Minibinder design against a Verrucomicrobiota sigma-70 factor

The target was the DNA-directed RNA polymerase sigma-70 factor from Verrucomicrobiota, possibly a single domain of it.

Target sequence: MSDSDRTTAFLELLTAHDRSLSLYVHSLVPRDAAAEDILQQTKMLLWKHFDDFQLGTNFLAWARKTAFHQILTHRRHKKREHLPLDEVSLEALGAAVSELAGDVSAKQEALRFCVAKLPKEHKQLVQLRYYEDLEIEQVADRVKRTVGAVYRALSRVRMTLLECVERREMAEGAA

Starting binder sequence: MKKELIEELFLYLLDVLKPVRKAVRKAIKNSKNADKMSEEKKEEIVSAVKESFYNIMRAFIKEEER

Predicted complex (target, then binder):
């Protein structure tokens, strides 16, 4: 494989998994300014050793293993640990949260579809709160309802949207 | 304009962050330190991971809308 082809292959793999890897690192190193440095160092190590990576195997698993070693090294040198978990539990947590990053684009498209289906009054609340960026108190004033009524209505809208989005994801076969 | 409508609703739907909370609580339960942690400490851990998850997801959602 030429240097150009190998660089392209690496960038495609890294881009495809960037969200999951970012979630892995930042979730295991919370409230710590070093998290971004650890992520960038991990990416550099992945590139440095990419010639050893077997194409067609699980890139994300390899990337998370590399990140995990960097995270453990960082934990050995810090005075305060926000996640006092043993290594087995820490690794399992990282894998679980990085996989939740899944098909965010599909969820976003499903959400837009579900908002379009809302009744007129609910769509208006969504428009005022989220599109026009009004605070709940301002929304309540605009629609001439109490703040409590608007809170409850928006809570119902959010649940309706969640159910709608979940139904679409199940219909598309994604789990 | 439409980005803030979809972004905030998506983040609120992901703030059914029950999957993240469940993952964190499971990791704590299975940890050797579980019996030594107060509920307050366990909730602090949940909050820290949820905050990080939220911030990263929000950044990626913003990039996709551009």
């Amino acid at each position: 494989m030429s240097d150009s082809d190998r660089t392209t292959a690496f960038l495609e793999l890294l881009t495809a998994h960037d969200r999951s890897l970012s979630l892995y690192v930042h979730s295991l190193v919370p409230r710590d300014a070093a998290a971004e440095d650890i992520l960038q160092q991990t990416k550099m190590l992945l590139w440095k050793h990419f010639d050893d990576f077997q194409l067609g195997t699980n890139f994300l698993a390899w990337a998370r293993k590399t990140a995990f070693h960097q995270i453990l090294t960082h934990r050995r040198h810090k005075k305060r640990e926000h996640l006092p978990l043993d290594e087995v539990s820490l690794e399992a947590l990282g894998a679980a949260v990085s996989e939740l990053a899944g098909d965010v684009s599909a969820k976003q498209e499903a959400l837009r579809f579900c908002v379009a289906k809302l009744p007129k009054e609910h769509k208006q609340l969504v428009q005022l709160r989220y599109y026009e960026d009004l605070e709940i108190e301002q929304v309540a004033d605009r629609v001439k309802r109490t703040v409590g009524a608007v809170y409850r209505a928006l809570s119902r809208v959010r649940m309706t949207l969640l159910e709608c989005v979940e139904r679409r994801e199940m219909a598309e076969g994604a789990a | 304009m439409k980005k803030e409508l979809i972004e905030e609703l998506f983040l609120y739907l992901l703030d059914v962050l029950k999957p993240v909370r469940k993952a964190v609580r499971k990791a704590i339960k299975n940890s050797k330190n579980a019996d030594k942690m107060s509920e307050e400490k366990k909730e602090e851990i949940v909050s820290a991971v949820k905050e990080s998850f939220y911030n990263i997801m929000r950044a990626f959602i913003k990039e996709e809308e551009r």

All structures and binding effects here were computed, and experiments would be needed to confirm them.

The first candidate carried V16I, F60Q and E64D, and in a word, its predicted effect was neutral. In binder helix 2, I16 traded target L162 for V104. In helix 3, Q60 only grazed the surface that F60 had covered around target R19, and the shorter D64 lost the salt bridge to R19 and a hydrogen bond to target S105. The contacts did not explain why these losses were tolerated. The starting design remained the current lead.

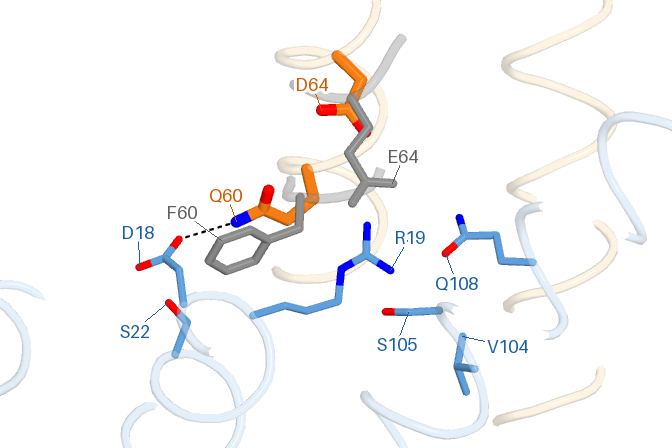
F60Q and E64D near target R19, S22 and S105, with old side chains in gray, new ones in orange and target residues in blue. The close-ups each come from a single predicted structure, whose polar contacts are dashed; only those that persist from model to model count as bonds in the text.

With Y12P and E64D, estimated affinity was higher than that of the current lead. Proline in helix 2 gave up the tyrosine's contact with target R158 and only brushed K107. The binder shifted, and this time D64 kept the salt bridge to target R19. Proline restricts the backbone and may have encouraged the new pose, though neither edit was tested alone. Both were carried forward.

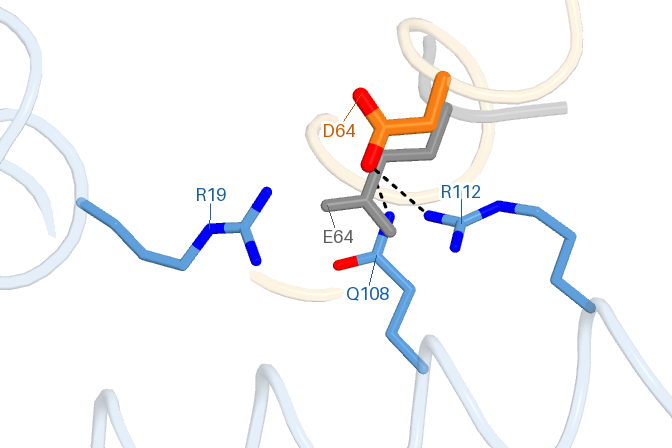
E64D near target R19, Q108 and R112, with the old binder laid onto the new pose.

Introducing S31I, A48L and R66W sharply lowered predicted binding, and the complex could not be modelled reliably. Binder loop residues S31 and R66 had made little target contact, while A48 in helix 3 had rested against target P30 and R31. Leucine may have been too large there, but that was only a guess. The edits were dropped.

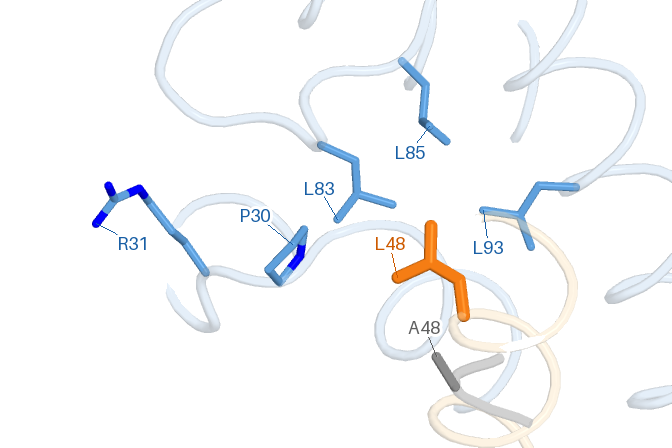
A48L near target P30, R31 and L83.

For M57L, F60Q and E65L, all in helix 3, the one-word prediction was better. L57 kept target V104 and added Q108. Q60 now hydrogen-bonded with target R19, through backbone atoms, and with Q108. Where E65 had lain against target Y131, L65 reached V115, V126 and Y130, and its backbone bonded to Q127. That largely hydrophobic patch plausibly suited leucine better than a charged side chain. This candidate became the current lead.

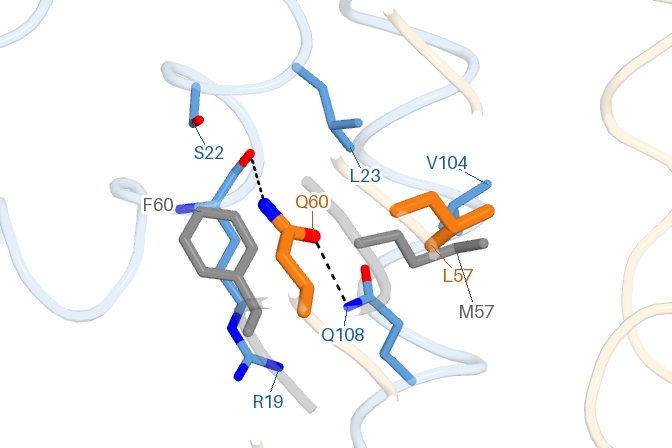
F60Q and M57L near target R19, V104 and Q108.

The candidate with E51D, I61V and R66H had a higher estimated affinity than the current lead. In helix 3, D51 preserved the salt bridge to target R31, and the smaller V61 settled against target Q108. The terminal H66 stayed on target Y131 but lost a backbone hydrogen bond to Q127. Binder F53 also picked up target L100 and A101, so closer seating of the helix may have helped. All three edits were kept.

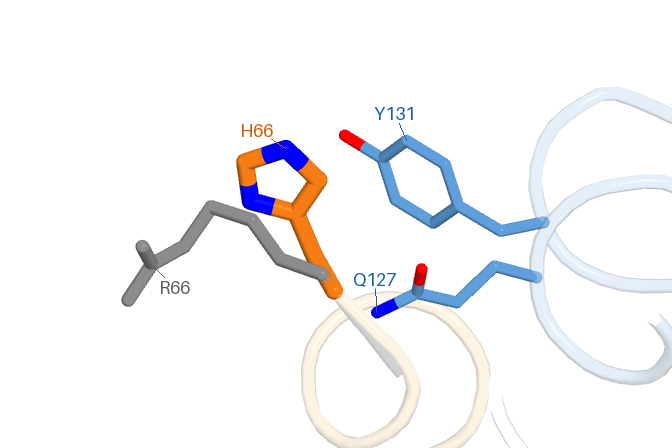
R66H near target Q127 and Y131.

Introducing M37F and E63Y greatly weakened modelled binding. In the binder loop, F37 touched target P84 just as methionine had. In helix 3, Y63 gave up the salt bridge to target R19 and found no lasting partner. Losing that charge pair was a plausible cause, although binder E8 also left target Y130. The current lead stood.

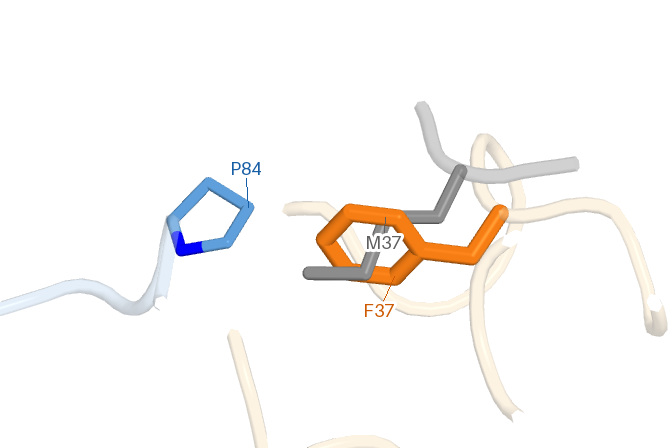
M37F near target P84, with the old binder laid onto the new pose.

Taken together, A27F, N33T and D51E were predicted to be much worse. F27 in helix 2 reached target A92, and E51 still paired with target R31, but T33 in the loop lost the asparagine's hydrogen bond to the backbone of target P84. The pose shifted, perhaps because of the added bulk or the missing loop anchor. None of the edits was kept.

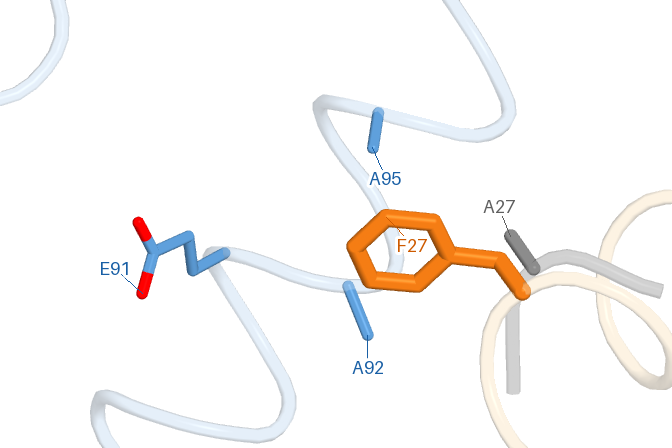
A27F near target E91, A92 and A95, with the old binder laid onto the new pose.

With I45W and Q60L in helix 3, estimated affinity fell far below that of the current lead. W45 moved off target P84 and spread over P30, L83, L85 and L93. L60 still touched target R19 but no longer hydrogen-bonded with it. The broader greasy contact apparently did not make up for the lost bonds, or the tryptophan itself fitted poorly. Both were discarded.

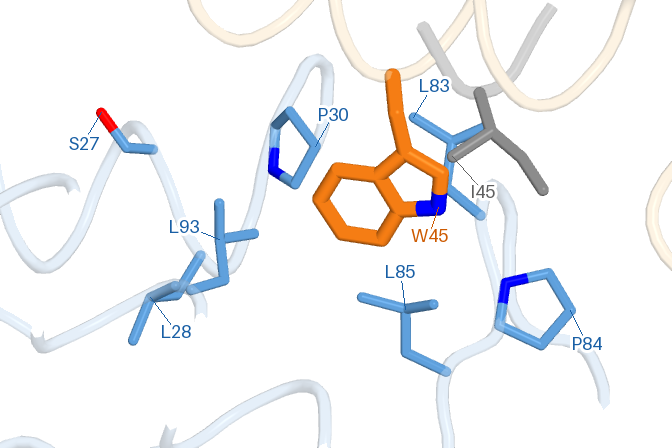
I45W near target P30, L83, P84, L85 and L93.

Introducing F10W, M37L and V49L cut predicted binding steeply. F10, between binder helices 1 and 2, had lain against target K107, Q108 and L111, whereas W10 met Y130 instead. L37 in the loop drew away from target P84, and L49 in helix 3 added target L93. Binder L5 and E8 also lost contacts, suggesting that the larger ring may have displaced helix 1. The current lead was unchanged.

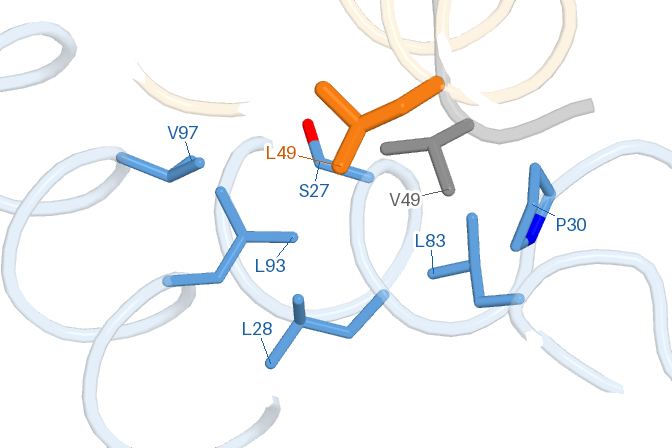
V49L near target S27, L83 and L93.

The computed verdict on V24M, K41N and D64W was much worse. M24 in helix 2 gained firmer contact with target L93, while N41 in helix 3 lost a faint touch on target P84. W64 covered target Q108, L111, R112 and V115 but gave up the salt bridge to R19, which may have mattered more than the added surface. The edits were set aside.

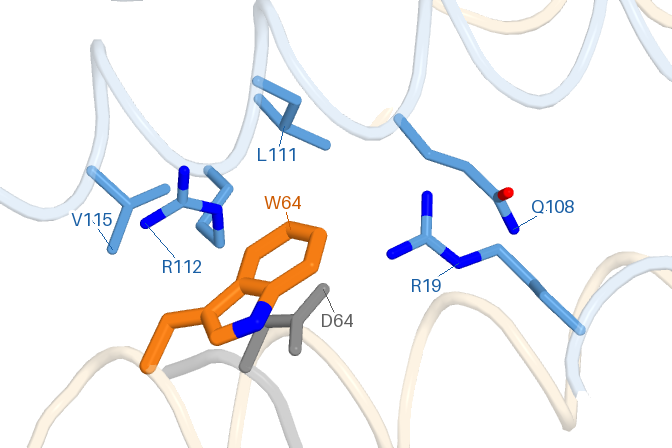
D64W near target R19, Q108, L111, R112 and V115.

The candidate with L5F, Q60L and D64L had a far lower estimated affinity than the current lead. In helix 1, F5 kept target Y130 but lost R129 and D133. The two leucines offered nonpolar contact in place of the hydrogen bonds and salt bridge to target R19, probably a poor trade beside a charged arginine. None was carried forward.

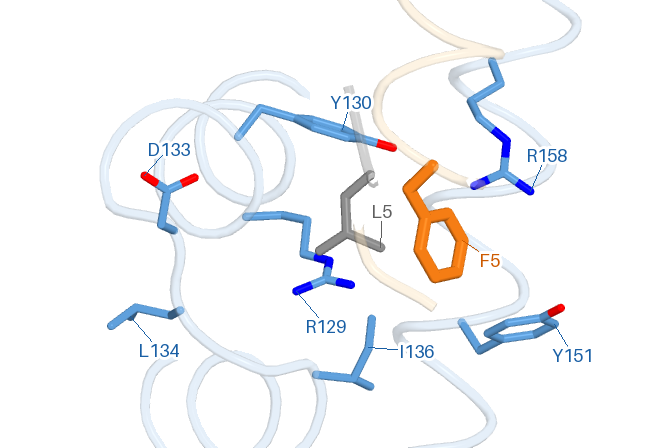
L5F near target R129, Y130 and D133.

Introducing V49N, E63W and D64Q in helix 3 strongly reduced predicted binding. N49 swapped nonpolar contact with target L83 for a touch on P30 and a hydrogen bond to the S27 backbone. W63 met target Y131, and Q64 hydrogen-bonded to target Q108. Neither acid remained to pair with target R19, and even a polar replacement at 64 did not seem to compensate. The current lead stayed.

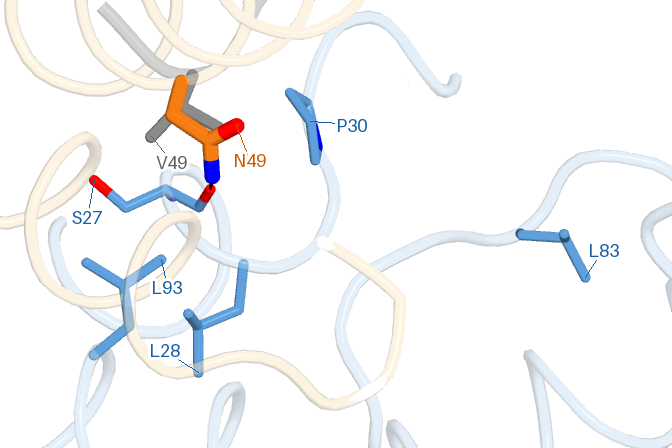
V49N near target S27, P30 and L83.

In a word, the modelled effect of L5I and I56V was neutral. I5 in helix 1 kept target R129, Y130 and D133, and V56 in helix 3 kept target S22, L23 and H26. These similar branched side chains appeared to serve equally well, and the current lead was retained.

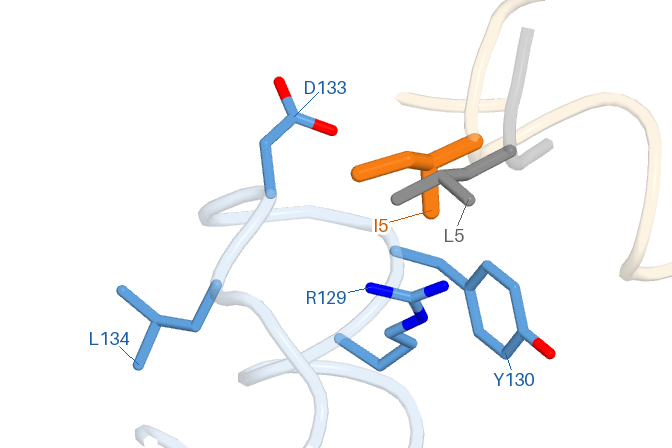
L5I near target R129, Y130 and D133.

With I56V, Q60M and L65G, estimated affinity was far below that of the current lead. V56 again held its contacts, which pointed to the other edits. M60 lost the hydrogen bonds with target R19, and G65 lost target V126, Y130 and Q127. Glycine has no side chain to fill that patch and may also have loosened the end of helix 3. The candidate was dropped.

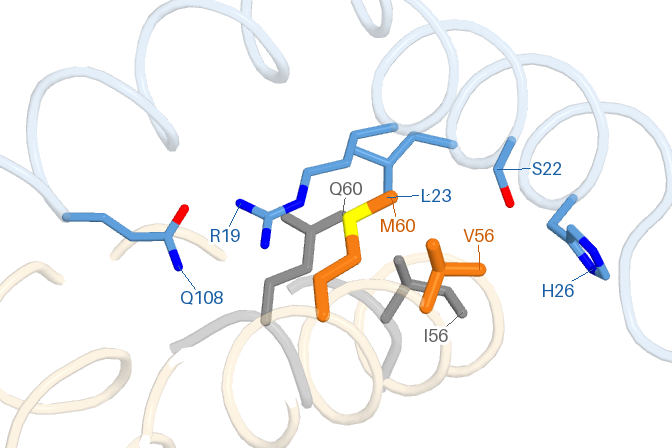
Q60M and I56V near target R19, S22, L23 and H26.

Introducing L57M, L65E and H66R, which restored the starting residues, lowered predicted binding by a wide margin. M57 kept target V104 but lost Q108, and neither E65 nor R66 held on to the target. Binder L5 and E8 lost contacts too, as they had in the G65 candidate, suggesting that L65 helped secure both ends of the binder near target Y130. The reversions were not kept.

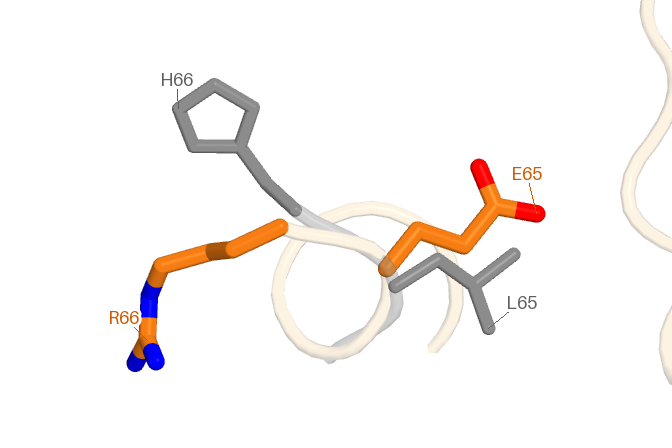
L65E and H66R, with the old binder laid onto the new pose and no target residue near enough to be drawn.

For N33R, Q60N and D64W, the prediction was much worse. In the loop, R33 exchanged its bond to the target P84 backbone for a salt bridge to E81, but came close to the like charge of target R75. The shorter N60 touched target Q108 without bonding to R19, and W64 again lacked the R19 salt bridge. These lost polar links probably contributed, and the edits were dropped.

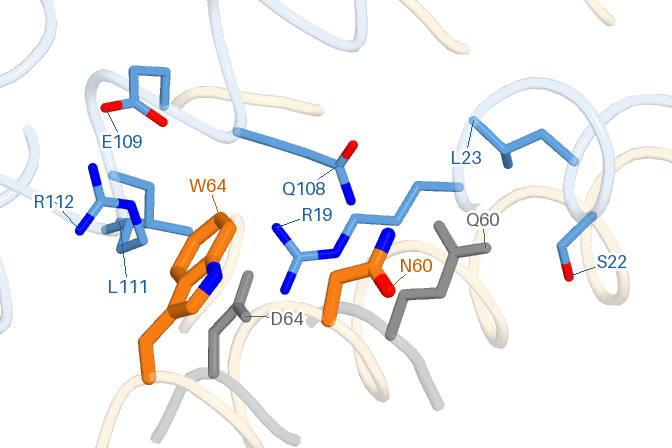
D64W and Q60N near target R19, Q108, L111 and R112.

The best design overall was the fifth candidate, carrying Y12P, E51D, M57L, F60Q, I61V, E64D, E65L and R66H. It was predicted to bind far better than the starting design, and its interface was modelled with confidence.

Final binder sequence: MKKELIEELFLPLLDVLKPVRKAVRKAIKNSKNADKMSEEKKEEIVSAVKDSFYNILRAQVKEDLH

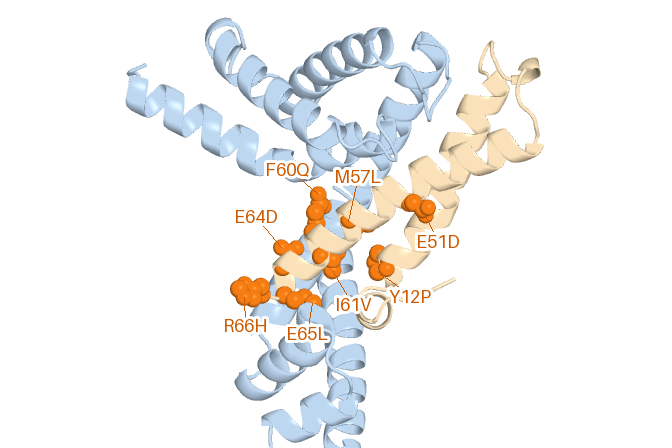
The whole final complex, with the target in pale blue, the binder in pale orange and side chains that differ from the start as orange spheres.

Because edits always came in groups, the preference at any one position was an inference. The predictions favored a binder whose helix 3 carried much of the interface, with Q60 hydrogen-bonding to target R19, acids at 63 and 64 pairing with the same arginine, and another at 51 facing target R31. They favored hydrophobic side chains along that helix: F53 against target L23, V97 and L100, isoleucine or valine at 56 by target H26, L57 on target V104, V61 on target Q108, and L65 against target V126 and Y130. Elsewhere, they favored leucine or isoleucine at 5 by target Y130, F10 by target L111, and N33 bonded to the target P84 backbone. They disfavored trading the polar links to R19 for greasy contact, putting glycine or glutamate at 65, and adding bulk at 10, 27, 45 or 48.